Q: The target is a DUF3348 family protein from Luteibacter, possibly just one domain of it.

Target sequence: MAQAHPRAAVRGSTFVRLLARMAEVDAGQPGGYLPDRLSQWLSWTQSIALSSALDGAVAPLADLPGARETPTSALLDGARAALVEAVTDPQGWARARSRAIARAGGVEGSPVVRVEYSALRERYLMIQRSIQGTTGKLRGELRDHLAAASPELARLAEVDAVMEGALSPREQRLLGGVPALLEGRFDKARRAAEDHASADTAWLDVFIREMQDVLLAEIDVRFQPLEGLIEALRSPLLVSHA

Starting binder: MSIEEVYKEEIEEIDEFLDALKESADPEEAEALDKLQEALREVFEEYEGSRQLYAALENMVKYMENLAPEYFEEEEE

This is the structural model for those sequences.
Amino acid sequence: MAQAHPRAAVRGSTFVRLLARMAEVDAGQPGGYLPDRLSQWLSWTQSIALSSALDGAVAPLADLPGARETPTSALLDGARAALVEAVTDPQGWARARSRAIARAGGVEGSPVVRVEYSALRERYLMIQRSIQGTTGKLRGELRDHLAAASPELARLAEVDAVMEGALSPREQRLLGGVPALLEGRFDKARRAAEDHASADTAWLDVFIREMQDVLLAEIDVRFQPLEGLIEALRSPLLVSHA
Amino acid sequence: MSIEEVYKEEIEEIDEFLDALKESADPEEAEALDKLQEALREVFEEYEGSRQLYAALENMVKYMENLAPEYFEEEEE
Repeated sequence: MAQAHPRAAVRGSTFVRLLARMAEVDAGQPGGYLPDRLSQWLSWTQSIALSSALDGAVAPLADLPGARETPTSALLDGARAALVEAVTDPQGWARARSRAIARAGGVEGSPVVRVEYSALRERYLMIQRSIQGTTGKLRGELRDHLAAASPELARLAEVDAVMEGALSPREQRLLGGVPALLEGRFDKARRAAEDHASADTAWLDVFIREMQDVLLAEIDVRFQPLEGLIEALRSPLLVSHA
Repeated sequence: MSIEEVYKEEIEEIDEFLDALKESADPEEAEALDKLQEALREVFEEYEGSRQLYAALENMVKYMENLAPEYFEEEEE
């Protein structure tokens, strides 16, 4: 049983498809097994992401202003929409774009515009932390509601807490490594623009959209556990309680 | 195929997935994955047939598959 059993195709997993595309650094040959390549890449990026995580202290989450009401799908829809607006905020990306040019000493309108990744990376990480904080807080709140609702749902909340603890290291490795993957693609696009002596920064706008697409996909990934918890809370029980 | 049979297959799939993750995990991560497997088996045995459990399991499977992309195959469309 050394080789994992192939699973049925996971529909709509936009994040995994984007990650696979980014990990295909010159891998357009058909011989590589895609999941194996991603596993190797994720192992490498774990060293980088772990070093970053060990340097940062996670501030304790303040108590949310209490909605004492049973959570609804509208709550999740509202939180998701707010995160999507943060990801797609044109003003925020315009500022990050301007900083990337300024940090590199670039001047728009010059024969070749110099651009540095660090400002874009900073905004990516800021938004990523917001996604993590929002979904983590909602997950804890949903577990609290499950625990109060019934013994069966309290047991499910315990399973979710064990799952969060067990998968958090892999989650951090996967999601924390994405900025390094994006840097490789950024460097490739920047070198191509410099080789053509181009003042056109359309490539940078395309790259920023790619960053946004990855963050939108991360929102989808992080909402999966929340959707399961809220559906369990809302679903009528079909089993009679005699 | 009944709903219970479908979710029994998903529980087996989760077991296989967690076994595979443990092969690449360090000892601390492997122990945490063992605890998750045990917790899932206990809940399934106690509440087999619960629609609320089945709804949560489906989303747990989707989430786990996103965290371990090495187990999904490239689509040929």

A: Every structure and binding effect here is a prediction; nothing is measured.

Q: For target binding, is Glu23Gly + Leu36Met + Tyr47Lys an upgrade or a downgrade?

A: A predicted downgrade, so the starting binder remains the incumbent. The variant cannot be placed reliably on the target. In the original, binder Leu36 rests on target Val162, Met163 and Ala166, and binder Tyr47 on target Glu152 and Arg155. Binder Glu23 has no lasting contact, but glycine could weaken the first helix. Any of the three might be responsible.

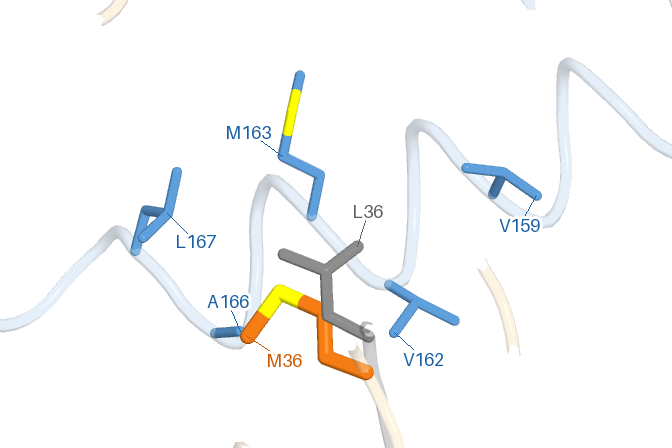
Binder Leu36Met, laid onto the earlier pose near target Val162, Met163 and Ala166, with the old side chain gray, the new one orange and target residues blue. Each close-up shows one of several predicted models, with close polar atoms joined by dashes; the text follows the consensus of the predictions, so the two can differ.

Q: Tell me what Phe72Leu + Glu73Val does to affinity.

A: It raises predicted affinity greatly, and this candidate becomes the incumbent. In the binder's tail, Phe72 has no stable partner and Glu73 only grazes target Pro6. Now Leu72 meets target Val16 and Val73 meets target Pro35, while binder Met60 gains target Leu156 and Asp160. The tail seems to find a nonpolar resting place, though neither change can take the credit alone.

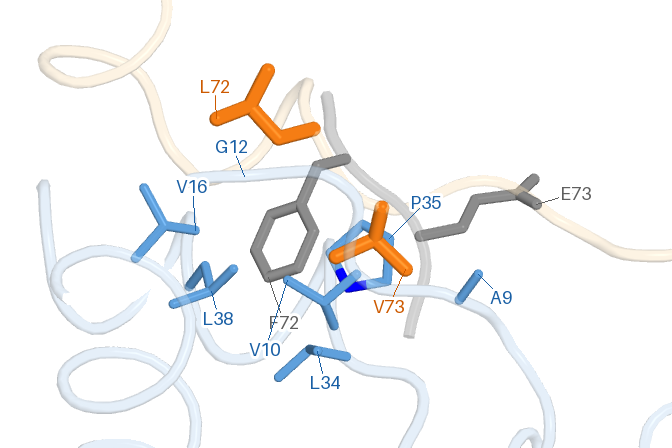
Binder Phe72Leu + Glu73Val near target Val16, Pro35 and Leu38.

Q: Suppose Leu21Ile + Ala56Phe + Leu72Asn were present. Would the binder be poorer?

A: No, a better one by prediction, and all three carry forward. On the binder's third helix, Ala56 touches target Leu156 and Gly228; the larger Phe56 reaches Leu156, Val159, Asp160 and Leu229. The ring plausibly fills spare room, although binder Met60 loses its two recent contacts. Binder Ile21 keeps target Arg170, and Asn72 only skims the surface, so leucine there appears dispensable.

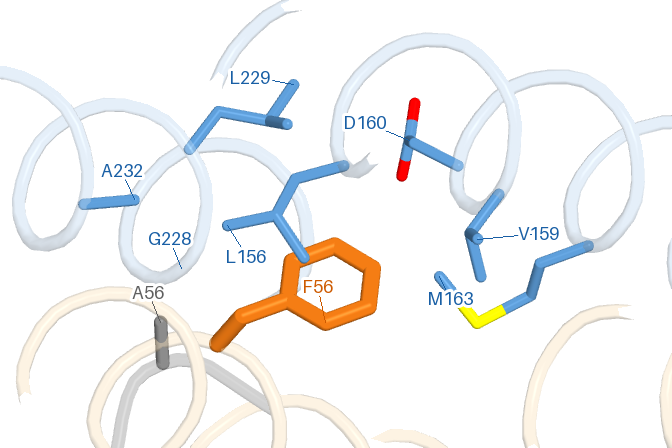
Binder Ala56Phe among target Leu156, Val159, Asp160 and Leu229.

Q: I only have budget for improvements. Does Arg51Pro + Gln52Arg qualify?

A: It qualifies; predicted binding goes up, making this the incumbent. Both sit where the binder's third helix begins. Arg51 hardly reaches target Ser235, whereas Pro51 lies against target Pro236, and proline often suits a helix's first turn. Replacing binder Gln52 with arginine keeps target Leu153 and Pro236, gives up Ala232 and Ser235, and adds a salt bridge to target Glu152. Either change could outweigh the few contacts lost further along the helix.

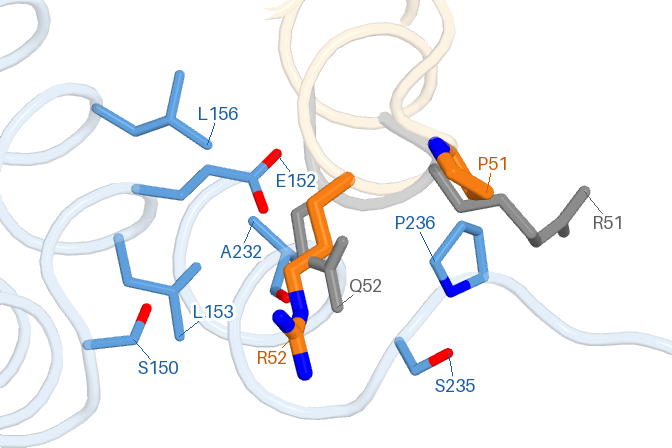
Binder Arg51Pro + Gln52Arg beside target Glu152, Leu153 and Pro236.

Q: Is Pro69Gly + Glu74Tyr an upgrade or a downgrade?

A: A large predicted downgrade, so the incumbent stays. Binder Pro69, just past the third helix, sits against target Val16 and Leu19; glycine scarcely reaches Val16. Binder Glu74 has a salt bridge to target Arg11 and a backbone hydrogen bond to target Ala9, and tyrosine trades both for contact with Pro6. Binder Asn66 also switches its hydrogen bond from target Ser13 to Gln224. The tail may be losing both stiffness and anchorage.

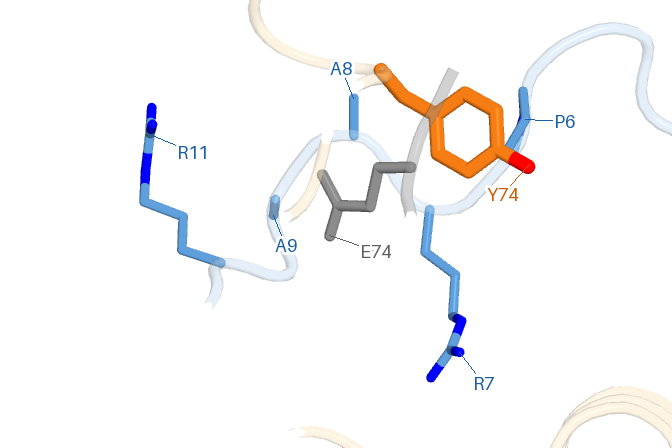
Binder Glu74Tyr near target Pro6, Ala9 and Arg11.

Q: What does Ala68Ile + Pro69Gly + Glu74Tyr do to affinity?

A: It lowers predicted affinity and is not kept. Binder Ile68 presses on target Arg170, which alanine only brushes, but Gly69 and Tyr74 again lose their predecessors' contacts. The binder shifts, breaking its Glu70 salt bridge to target Arg170 while its Glu29 forms one. The drop is smaller than without Ile68, so isoleucine may partly compensate here.

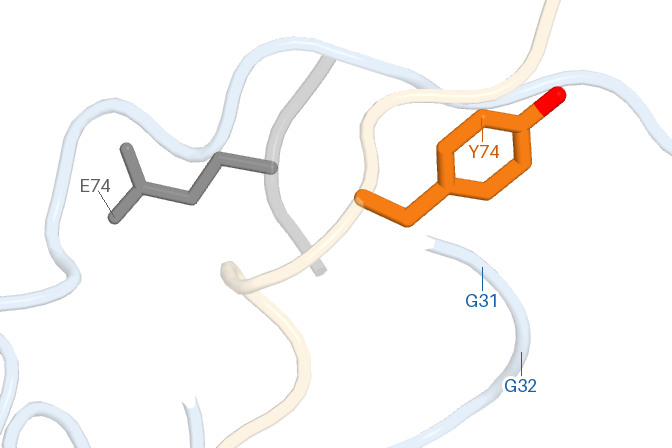
Binder Glu74Tyr near target Gly31 and Gly32, with the old binder laid onto the new pose.

Q: Would Asn66Thr + Glu74Tyr make this a poorer binder?

A: Yes, a poorer one in the predictions, and the incumbent holds. Late in the binder's third helix, Asn66 hydrogen-bonds to target Ser13 and touches Val221. Threonine keeps only Val221, perhaps being too short to reach the serine. Binder Tyr74 finds no steady partner, and the binder moves, losing its Asn59 hydrogen bond to target Gln224.

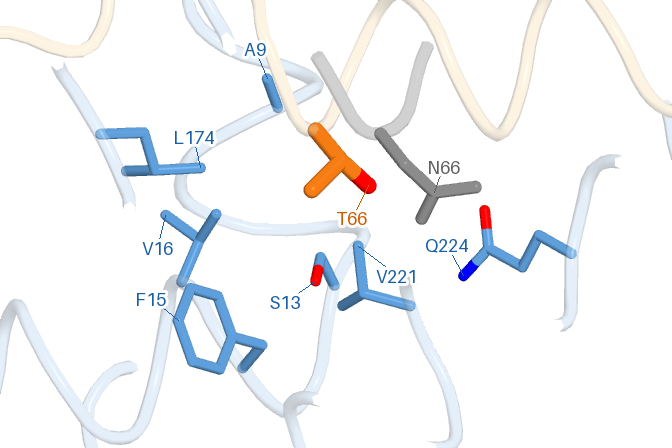
Binder Asn66Thr near target Ser13, Val221 and Gln224.

Q: Does Asp26Pro + Lys35Ala + Glu74Tyr qualify as an improvement?

A: It doesn't; predicted binding is flat, so it is set aside. Binder positions 26 and 35 are at most marginal contacts before and after. Binder Tyr74 lies against target Arg11, without glutamate's salt bridge or backbone bond. Those links may therefore be expendable, which casts suspicion on the changes accompanying Tyr74 earlier.

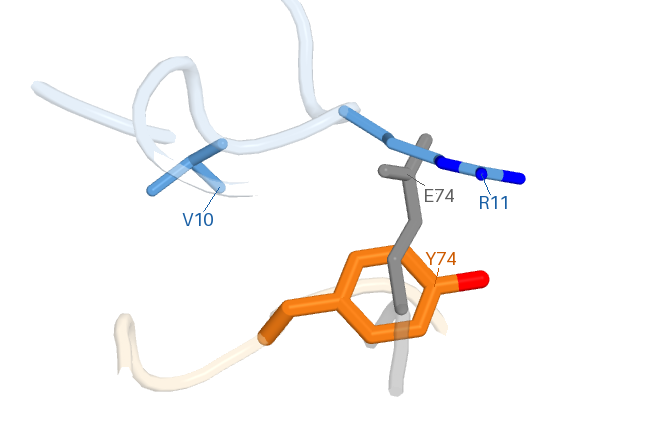
Binder Glu74Tyr beside target Val10 and Arg11, with the old binder laid onto the new pose.

Q: Upgrade or downgrade for Met60Ala + Glu74Tyr?

A: Neither; a predicted sideways move that leaves the incumbent in place. Binder Ala60 still touches target Met163, as methionine does, and binder Met64 now joins it, possibly covering for the lost bulk. Binder Tyr74 leaves target Arg11 and only grazes His5 and Tyr33, again suggesting that the salt bridge is optional.

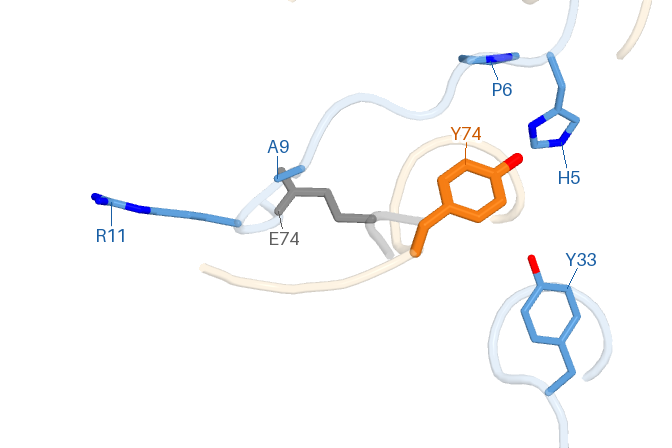
Binder Glu74Tyr near target His5, Arg11 and Tyr33.

Q: Tell me how Asn66Thr + Glu77Ser affects affinity.

A: It lowers the expected affinity, and neither change is kept. The binder's terminal residue, 77, has no lasting contact in either form. Binder Thr66 hydrogen-bonds to target Gln224 instead of Ser13. The pose moves, and binder Asn59 and Lys62 lose their hold on that glutamine. With both Thr66 candidates falling behind, the loss of asparagine is the likeliest cause.

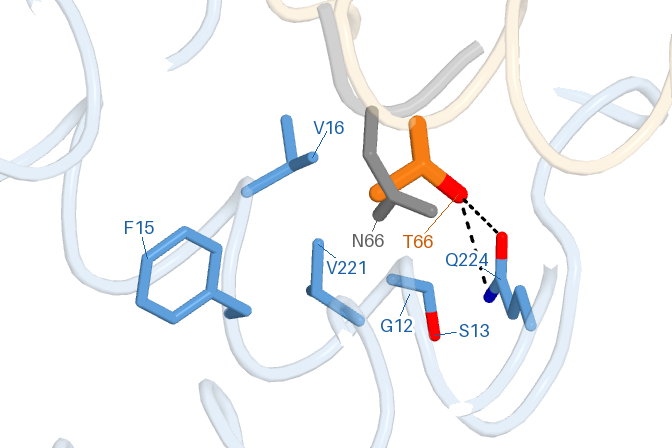
Binder Asn66Thr with target Ser13, Val221 and Gln224.

Q: Suppose Ala68Ile + Pro69Gly were present. Would binding be poorer?

A: Yes, it is predicted to be poorer, so the incumbent stands. Neither new residue holds a steady contact, leaving binder position 69 without target Val16 and Leu19. The binder shifts, losing its Glu70 bridge to target Arg170 and its Val73 contact with target Pro35. Binder Glu74 is retained this time, so Pro69Gly is the common thread in three declines. Proline's rigid ring probably both covers the nonpolar patch and steers the tail.

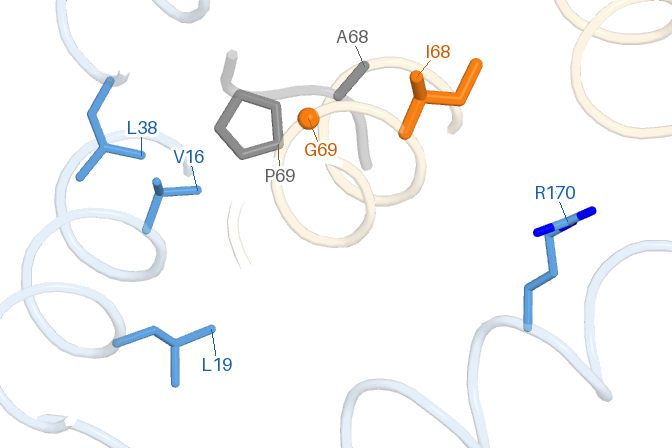
Binder Ala68Ile + Pro69Gly near target Val16, Leu19 and Arg170.

Q: On my improvements-only budget, does Ile21Met + Asn59Gln qualify?

A: It doesn't; computed binding is level, and the incumbent stays. Binder Met21 keeps target Arg170 and adds Leu167. Binder Gln59 keeps target Gly228 and adds Glu227, but lacks asparagine's hydrogen bond to Gln224. The effects may cancel, or both positions may simply be tolerant.

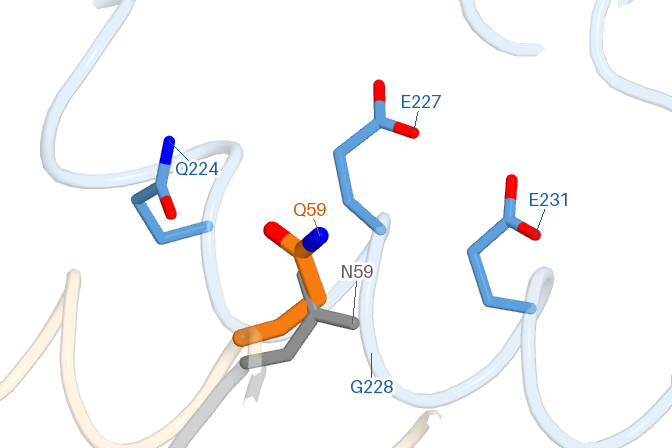
Binder Asn59Gln beside target Gln224, Glu227 and Gly228.

Q: Is Leu33Tyr + Val43Trp an upgrade or a downgrade?

A: A steep predicted downgrade, and it is dropped. No dependable bound arrangement emerges. In the incumbent's second helix, Leu33 sits against target Ala166, and Val43 against target Arg155 and Val159. Large aromatic rings may not fit between these closely meeting helices, though the two changes cannot be separated.

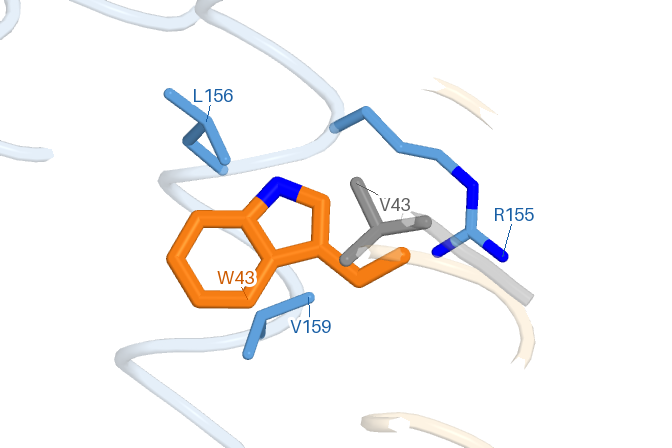
Binder Val43Trp, laid onto the earlier pose near target Arg155, Leu156 and Val159.

Q: What does Leu36Ile + Leu67Ile do to affinity?

A: It lowers predicted affinity sharply, so the incumbent remains. Binder Ile36 keeps target Val162 and Met163 but loses Ala166. Binder Ile67 keeps target Leu167 but loses Glu171 and the backbone hydrogen bond to Arg170. The whole binder shifts, and its Leu33, Pro69 and Val73 each shed a contact. Isoleucine is as greasy as leucine but branches nearer the backbone, so shape seems to matter at one or both sites.

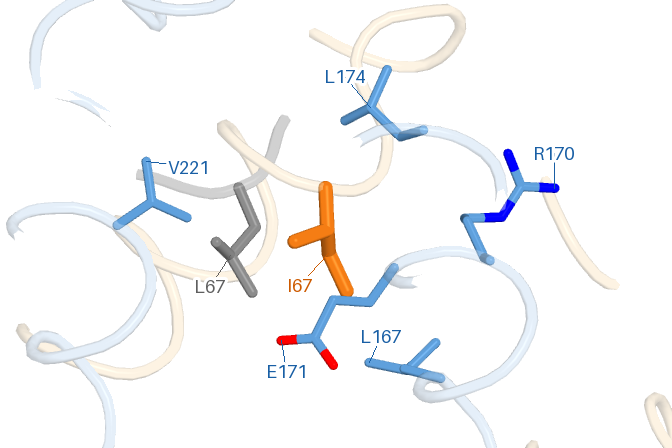
Binder Leu67Ile near target Leu167, Arg170 and Glu171.

Q: With Glu42Leu + Ala68Leu + Glu74Leu, would the binder be poorer?

A: No, about as good as before by prediction, so it does not displace the incumbent. Binder Leu42 gives up the salt bridge to target Arg155, and Leu68, like alanine, only brushes target Arg170. Binder Leu74 exchanges target Ala9 and Arg11 for Tyr33 and Pro35. Exposed salt bridges often contribute little, and the new nonpolar contacts may offset their loss.

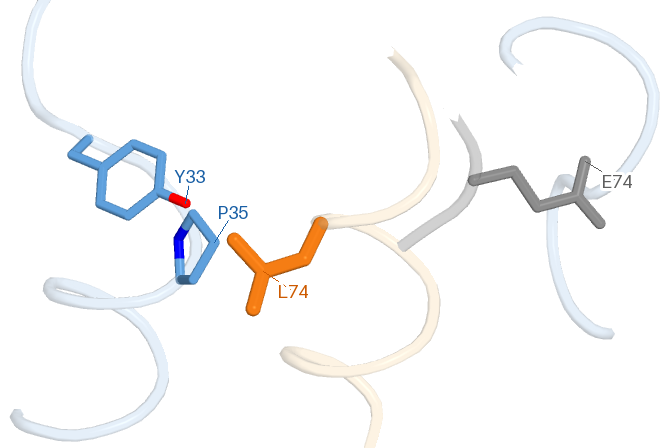
Binder Glu74Leu near target Tyr33 and Pro35, with the old binder laid onto the new pose.

Q: Which design comes out best overall?

A: The one carrying Leu21Ile + Arg51Pro + Gln52Arg + Ala56Phe + Phe72Asn + Glu73Val. It is predicted to bind far better than the start, with a confidently modelled interface.

Its sequence: MSIEEVYKEEIEEIDEFLDAIKESADPEEAEALDKLQEALREVFEEYEGSPRLYAFLENMVKYMENLAPEYNVEEEE

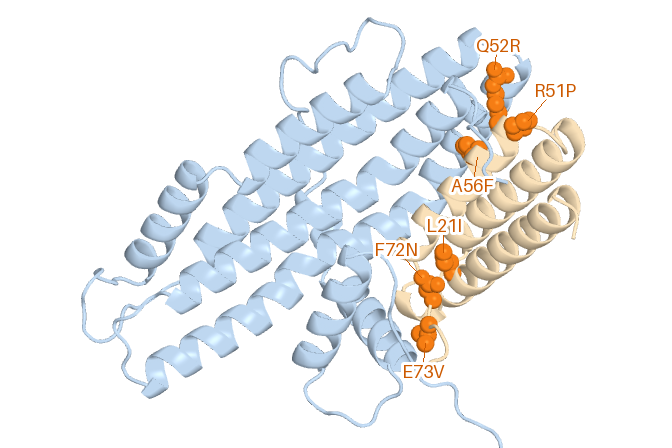
The whole final complex, with the target pale blue, the binder pale orange and side chains that differ from the start as orange spheres.

Q: What does this target want from a binder?

A: The predictions favor a closely fitted nonpolar face along the target's Leu156 to Leu167 stretch. Binder Leu33, Leu36, Leu40, Val43 and Leu67 supply aliphatic side chains, while Phe56 and Tyr63 supply rings, the latter also hydrogen-bonding to target Glu171. At one end, they favor binder Pro51 against target Pro236 and a positive Arg52 by target Glu152. At the other, they favor binder Asn66 reaching target Ser13, rigid Pro69 on target Val16 and Leu19, and a small nonpolar Val73 by target Pro35.

Binder positions 21, 42, 59, 60 and 74 appear more forgiving. The predictions argue against glycine at 69, threonine at 66, large rings at 33 and 43 together, and isoleucine at 36 and 67 together. Since every candidate combines changes, each single-position preference remains an inference.